The target was human nuclear factor erythroid 2-related factor 2: GPHMAHLTRDELRAKALHIPFPVEKIINLPVVDFNEMMSKEQFNEAQLALIRDIRRRGKNKVYAQNCRKRKLENIVELEQDLDHLKDEKEKLLKEKGENDKSLHLLKKQLSTL

The starting antibody Fv, its heavy (HC) and light (LC) chains each numbered sequentially, was: VH: QVQLQQSGAEVKKPGESLKISCKGSGYSFTSYYIGWVRQMPGKGLEWMGIINPGNSRTRYSPSFQGQVTISADKSISTAYMQWSSLKASDTAMYYCARGGALYYDGGSDDDDDGFDIWGQGTMVTVSS VL: DIQMTQSPSTLSASVGDRVTITCRASQSINGFLAWYQQKPGKAPKLLIYQASNLQSGVPSRFSGSESGTEFTLTISSLQPDDFATYYCQQLFKIPWTFGQGTKLEIK

Structure prediction before any mutation:
């Protein structure tokens, strides 16, 4: 689309190094949310250097965008909460499956007495 | 000038409640996290938690989760720490500190900085 | 939790000495490491952020470096004002743990 024709230098660099999140998040996320995002991935030295460079330079964004940054922060926090809940659900379903197996085995053993 | 002014020293008995304050001035209060750090007498620094004062979202160290409440009132540029029932082991110096820019104001500096501005500390003494 | 282990716990040195304080993280922290100086009865003061960047107003004799999970604070020529306790802190994963501190004393 037309946005590909207008990619910034940093967007092109991030794409070239296969950075798995948009430049907007690298620049605009507050540090707590930024580090949570970073902790989900493993990066080589070149990727880390690029991410740090992009973020350092982008920190000088104009004050007037504070409302947009707050909305992005809220979305990221909700996504993190959703991921946590998904992981907990998977754990509980696995535990339920193991308990169901154990129950069926015990019922079988009881019936052969 | 940029500063964090903390409320004065407190002497309390076990079981009493307490709310201490940290007032920011000279900067946009909602543009930075406020963190809280405990230092027991003669001991090192312990990170307790952090708040985004713009939306009041908090994160706590597991060691302090459920033990204290961190809050903020952005209309008066003030963050708080609150205990519902103090223990003698809560005797310590409590610092608030500013760190990690939430929103950039056109300044030139690297703002993923750790805690660059600290309050003077509030000494809390809990004894029978 | 990420544990930060400082060494040594106490260091004796003379004015003019080159001093190195070490902090080791229990896992990778992607360079999110700060160093603080604290004098008795005072709040900590930020010296170094992101492992190696000197905070504005901090003398150039202070420097920080990283190698894997080991981080160092170096004072190239110790001055009388530098006798204090030094802490590292990781800011990568909550809880943002501090090291236990290194007390730098006059020999």
């Amino acid at each position: 689309g037309p946005h590909m024709a207008h990619l910034t230098r940093d967007e092109l660099r991030a794409k070239a190094l296969h950075i798995p999140f948009p430049v907007e998040k690298i620049i605009n996320l507050p540090v707590v949310d930024f580090n949570e995002m970073m902790s989900k991935e493993q990066f080589n030295e070149a990727q880390l250097a690029l991410i740090r460079d992009i973020r350092r330079r982008g920190k000088n964004k104009v004050y007037a965008q504070n409302c947009r940054k707050r909305k992005l922060e809220n979305i990221v926090e909700l996504e993190q909460d959703l991921d946590h809940l998904k992981d907990e659900k998977e754990k509980l379903l696995k535990e339920k499956g193991e308990n169901d197996k154990s129950l069926h085995l015990l019922k079988k053993q009881l019936s052969t007495l | 000038q940029v500063q964090l002014q903390q409320s004065g020293a407190e002497v309390k008995k076990p079981g009493e409640s307490l709310k201490i304050s940290c007032k920011g001035s000279g900067y946009s209060f909602t543009s930075y996290y406020i963190g809280w750090v405990r230092q027991m007498p003669g001991k090192g620094l312990e990170w307790m938690g952090i708040i985004n004062p713009g939306n009041s979202r908090t994160r706590y160290s597991p060691s302090f989760q459920g033990q204290v409440t961190i809050s903020a009132d952005k209309s008066i540029s003030t963050a708080y720490m609150q205990w519902s029932s103090l223990k003698a082991s809560d005797t310590a110096m409590y610092y608030c500190a500013r760190g990690g820019a939430l929103y950039y104001d056109g300044g030139s500096d690297d703002d993923d900085d750790g805690f660059d501005i600290w309050g003077q500390g509030t000494m809390v003494t809990v004894s029978s | 939790d990420i544990q930060m282990t400082q060494s040594p716990s106490t260091l004796s040195a003379s004015v003019g000495d080159r001093v190195t304080i070490t902090c080791r993280a229990s896992q990778s922290i992607n360079g999110f490491l700060a160093w603080y100086q604290q004098k008795p009865g005072k709040a900590p003061k930020l010296l170094i952020y992101q492992a190696s960047n000197l905070q504005s107003g901090v003398p150039s004799r202070f420097s920080g470096s990283e190698s894997g999970t080991e981080f160092t604070l170096t004072i190239s020529s110790l001055q009388p004002d530098d006798f204090a306790t030094y802490y590292c802190q990781q800011l990568f994963k909550i809880p943002w743990t501090f090291g236990q501190g290194t007390k730098l004393e006059i020999k």

All structures and binding outcomes here were computed, not measured.

The first design combined HC G100L, L102V and D111S. The original residues, respectively, grazed target V31, rested on P30 and lay against K59. The takeaway was that predicted binding deteriorated. No reliable pose emerged to explain why, and the starting antibody remained the current lead.

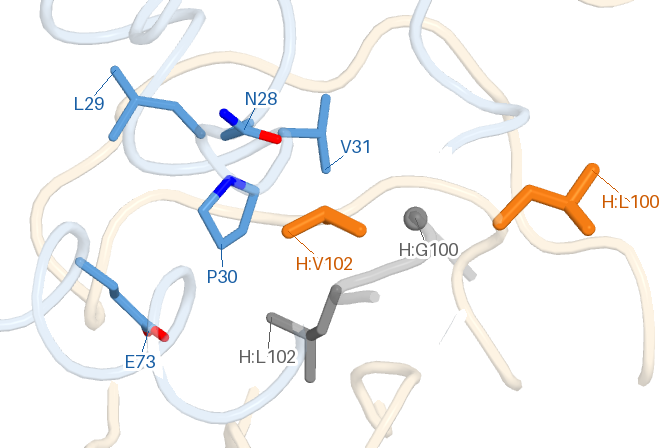
HC L102V and G100L are overlaid on the earlier pose near target P30 and V31, with old side chains gray, new ones orange and target residues blue. In every panel, a dashed line is a polar contact in that particular model; a bond that most other predictions lack is treated as absent in the text.

Next came HC R59K, D105Y and G107Y. The arginine had packed against target V32, the aspartate had brushed Y63, and the glycine had no steady partner. Set against the current lead, this variant was a weaker predicted binder. It could not be placed with confidence, leaving the cause unresolved.

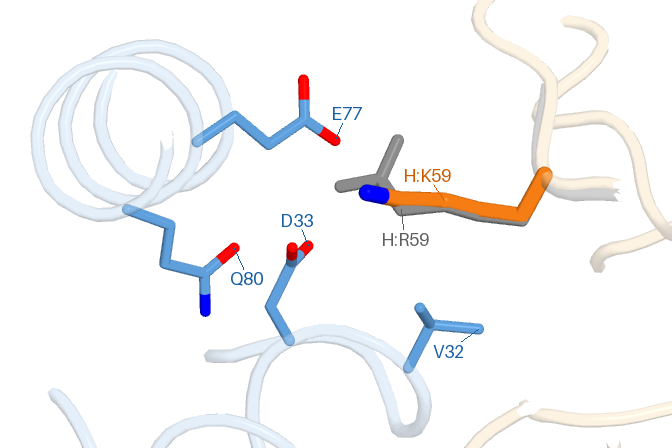
HC R59K is overlaid on the earlier pose near target V32 and D33.

HC L102I and D113L were then joined with LC F92L. HC L102 had touched target P30, HC D113 had no lasting contact, and LC F92 had covered target N35, M38 and S39. With these mutations, affinity was expected to rise, and the design became the current lead. The pose shifted: LC L92 kept the same partners, while neither new HC residue engaged steadily. HC D111 gained packing on target V31 and a salt bridge to R55, although some contacts with target P30, E73 and E77 disappeared. The benefit may have come from this reseating, but no single mutation could be credited.

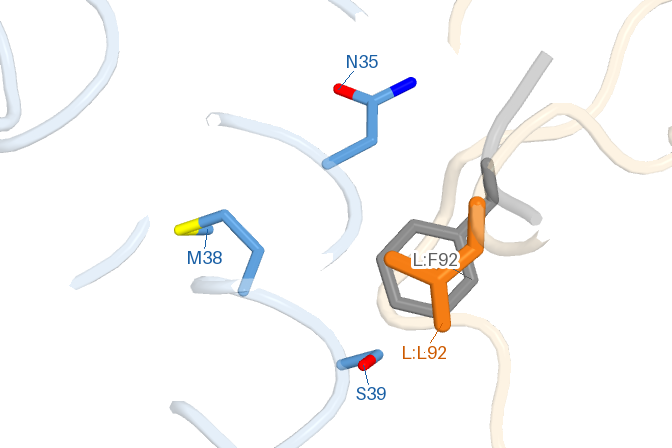
LC F92L is shown beside target N35, M38 and S39.

HC Y104M replaced a ring that lay against target N60 and Y63. The upshot was that predicted binding held about steady, and tyrosine was retained. Methionine packed on target K59 and made a backbone hydrogen bond to K69, while HC Y33 left target V31, suggesting a roughly even exchange.

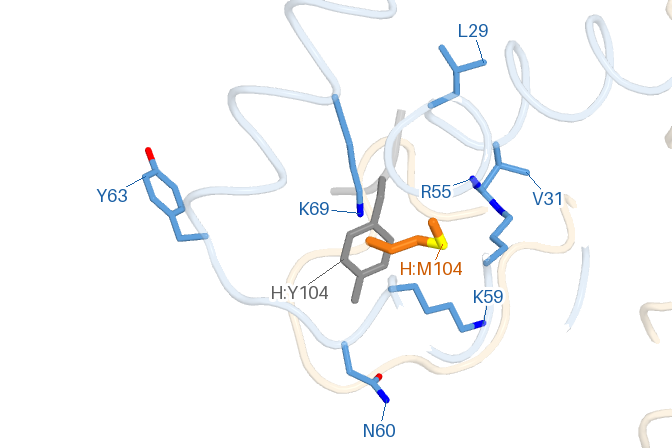
HC Y104M is shown among target K59, N60, Y63 and K69.

Another design carried HC Y33S, HC I50R and LC F32H. The tyrosine had covered target V31 and V32, the isoleucine had skimmed V32, and the phenylalanine had leaned on N35. Compared with the current lead, it was modelled as a far weaker binder, without a dependable pose. Polar replacements probably suited the target's valines poorly, though the mutations were not separated.

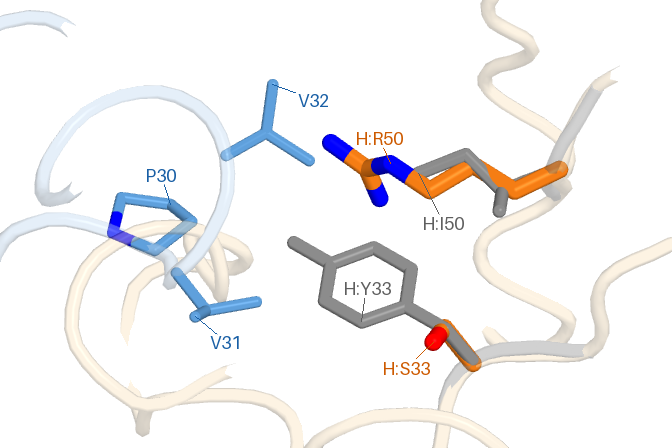
HC Y33S and I50R are overlaid on the earlier pose near target P30, V31 and V32.

LC S28R changed a serine that lightly touched target Q42. With arginine there, affinity was expected to stay about level, and the mutation was not kept. Arginine only grazed target F43 and L48, consistent with a peripheral position. New contacts from HC N52 and R57 to target E73 and E77 brought no evident advantage.

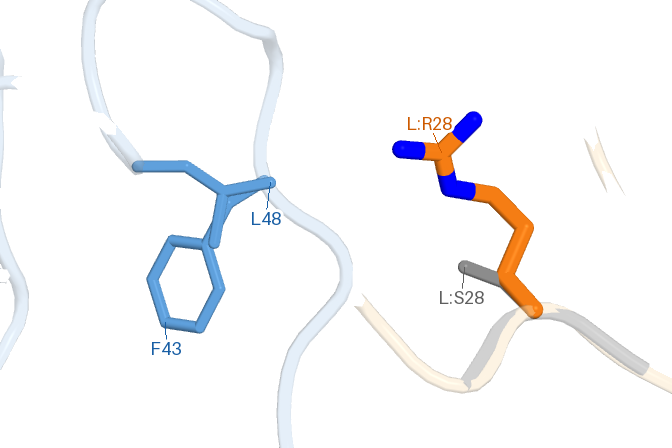
LC S28R is shown near target F43 and L48, with the old binder overlaid on the new pose.

LC N30Y, in the first LC binding loop, replaced an asparagine hydrogen-bonded to the backbone of target M38. The takeaway was improved predicted binding, and this became the current lead. Tyrosine packed against target M38, F43 and L48, hydrogen-bonded to the E41 backbone, and used its own backbone to bond with R52. A ring with a polar tip plausibly suited this hydrophobic patch bordered by available backbone. Elsewhere, HC Y103 reached target P30, while HC Y33 lost target V31 and LC L92 lost target M38.

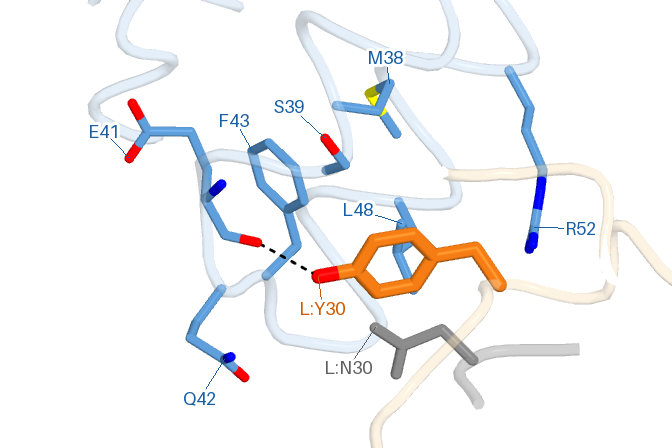
LC N30Y is shown with target M38, E41, F43, L48 and R52.

HC Y103F, HC D105S and LC W96Y followed. The tyrosine had contacted target P30, K69 and R70 and hydrogen-bonded to E73; the aspartate had met Y63, and the tryptophan V32. Set against the current lead, this variant was a stronger predicted binder and replaced it. HC F103 settled against target N66 and R70, HC S105 had no steady partner, and LC Y96 only brushed target V32. HC Y33 regained target V31, while HC D111 lost it and LC I94 lost a backbone hydrogen bond to target E36. These contacts did not readily explain the gain.

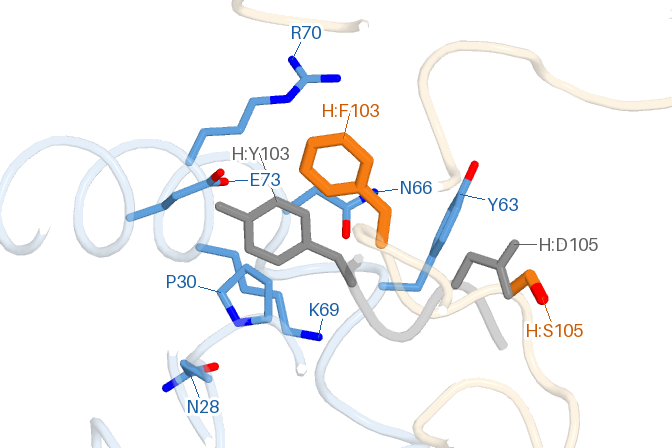
HC Y103F and D105S are shown with target Y63, N66, R70 and E73.

The next design combined HC Y33W, HC F103Y and LC L91I. The tyrosine had covered target V31 and V32, the phenylalanine had met N66 and R70, and the leucine's backbone had bonded to N35. With this trio, affinity was expected to fall. The backbone bond survived, but HC W33 kept only target V32, and HC Y103 moved to target P30. Lost packing at either ring was a plausible cause.

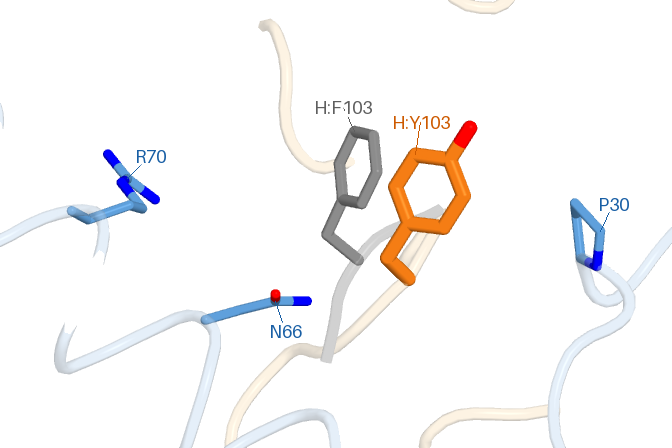
HC F103Y is shown with target P30, N66 and R70.

HC Y33F, F103V and S108D altered the same two rings, along with a serine that grazed target K59. The upshot was that predicted binding deteriorated sharply. No trustworthy pose was found, so the missing hydroxyl, lost ring and added charge all remained suspects.

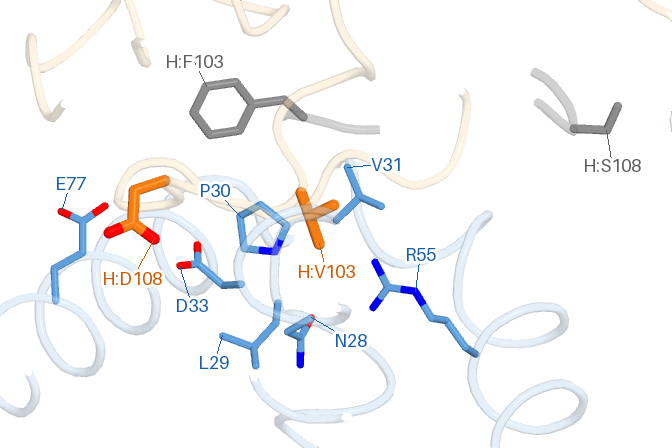
HC F103V and S108D are overlaid on the earlier pose with target P30, V31 and R55.

HC S108W changed only that serine at the edge of target K59. Beside the current lead, this variant was a far weaker predicted binder and lacked a credible pose. Since serine had made little contact, the bulky indole may have crowded the interface or reshaped the long third HC loop.

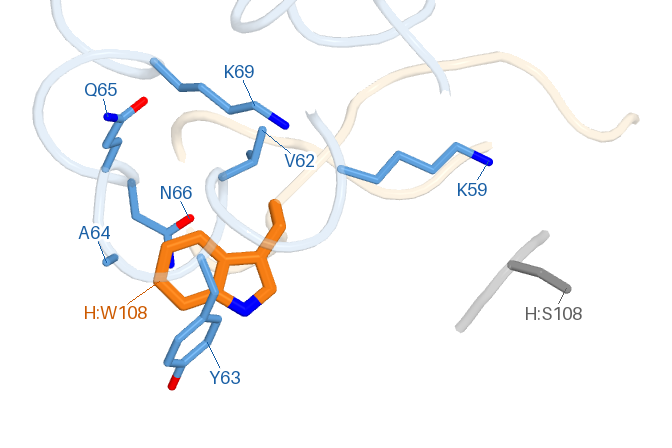
HC S108W is overlaid on the earlier pose near target K59, V62 and Y63.

HC I50V and S108L were combined with LC Y30F. The HC residues had skimmed target V32 and K59, respectively; the tyrosine had packed on F43 and L48 and bonded with E41 and R52. With these mutations, affinity was expected to fall steeply. Neither new HC residue held a contact. LC F30 retained the hydrophobic patch but, lacking a hydroxyl, lost the bond to the target E41 backbone. That loss or the larger residue at HC 108 could have been responsible.

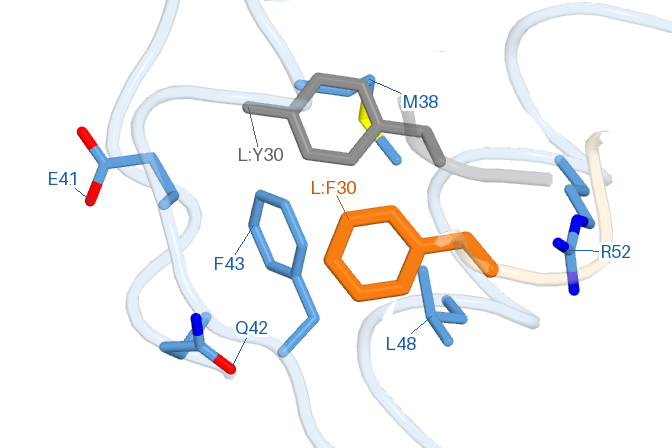
LC Y30F is shown with target M38, E41, F43 and L48.

HC D111W, HC L113I and LC L92W came next. The aspartate had packed on target R55 and K59 and formed a salt bridge with R55. HC L113 by then rested on target V31 and V32, and LC L92 on target N35, M38 and S39. The takeaway was a large decline in predicted binding. In a shifted pose, HC W111 spread across target F34, M38, I51, R52 and R55, and HC I113 kept both valines. However, the salt bridge vanished, LC W92 lacked target N35, and LC Y30 lost target E41 and F43. Broader packing apparently could not repay those losses.

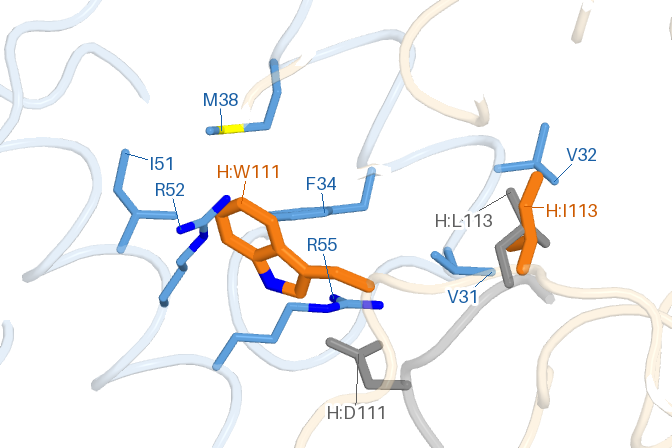
HC D111W and L113I are shown near target V31, V32, F34 and R55, with the old binder overlaid on the new pose.

HC I102V, LC G31S and LC Y96K changed residues in glancing contact with target P30, R52 and V32, respectively. Set against the current lead, this variant was computed to be a far weaker binder. Its placement was uncertain, so the cost of putting lysine's charge beside a valine was only a possible explanation.

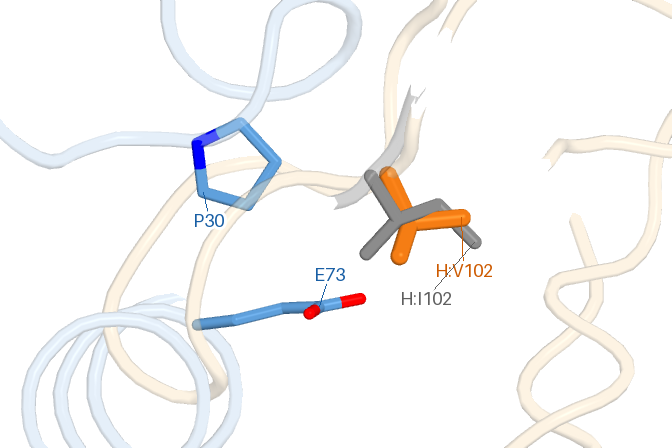
HC I102V is overlaid on the earlier pose near target P30 and E73.

The best design carried HC L102I, Y103F, D105S and D113L with LC N30Y, F92L and W96Y. It was predicted to bind far better than the starting antibody, and its interface was modelled with moderate confidence.

Its sequence was: VH: QVQLQQSGAEVKKPGESLKISCKGSGYSFTSYYIGWVRQMPGKGLEWMGIINPGNSRTRYSPSFQGQVTISADKSISTAYMQWSSLKASDTAMYYCARGGAIFYSGGSDDDDLGFDIWGQGTMVTVSS VL: DIQMTQSPSTLSASVGDRVTITCRASQSIYGFLAWYQQKPGKAPKLLIYQASNLQSGVPSRFSGSESGTEFTLTISSLQPDDFATYYCQQLLKIPYTFGQGTKLEIK

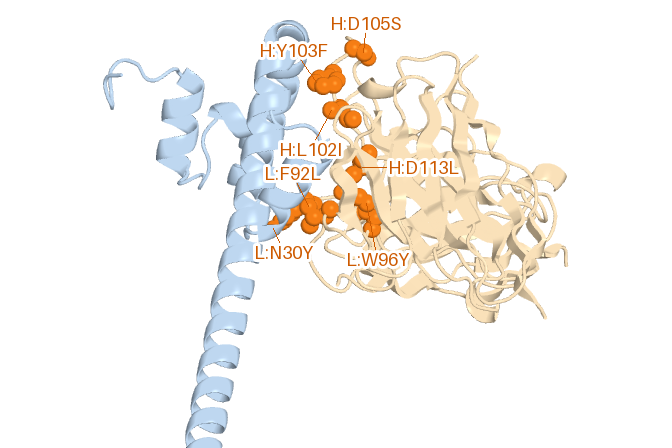
The final complex is shown with the target pale blue, the binder pale orange and side chains differing from the start as orange spheres.

Overall, the predictions favored tyrosine at LC 30, the only gain traced to a single mutation, with its ring on target F43 and L48 and a hydrogen bond to the E41 backbone. In the favored interface, HC Y33 and L113 supplied hydrophobic cover for target V31 and V32, HC F103 laid a ring against target N66 and R70, and acidic HC D111 paired with target R55. HC Y104 lay along the target helix from K59 to Y63, though methionine had been tolerated there. LC F32, L92 and K93 packed around target N35 to S39, supported by a backbone hydrogen bond from LC L91.

The predictions argued most directly against tryptophan at HC 108, where no design replacing the small serine fared well. With less certainty, because the mutations came in groups, they also disfavored replacing HC Y33 or F103, removing the LC Y30 hydroxyl, trading the HC D111 salt bridge for bulk, and adding positive charge at HC 50 or LC 96 beside target V32.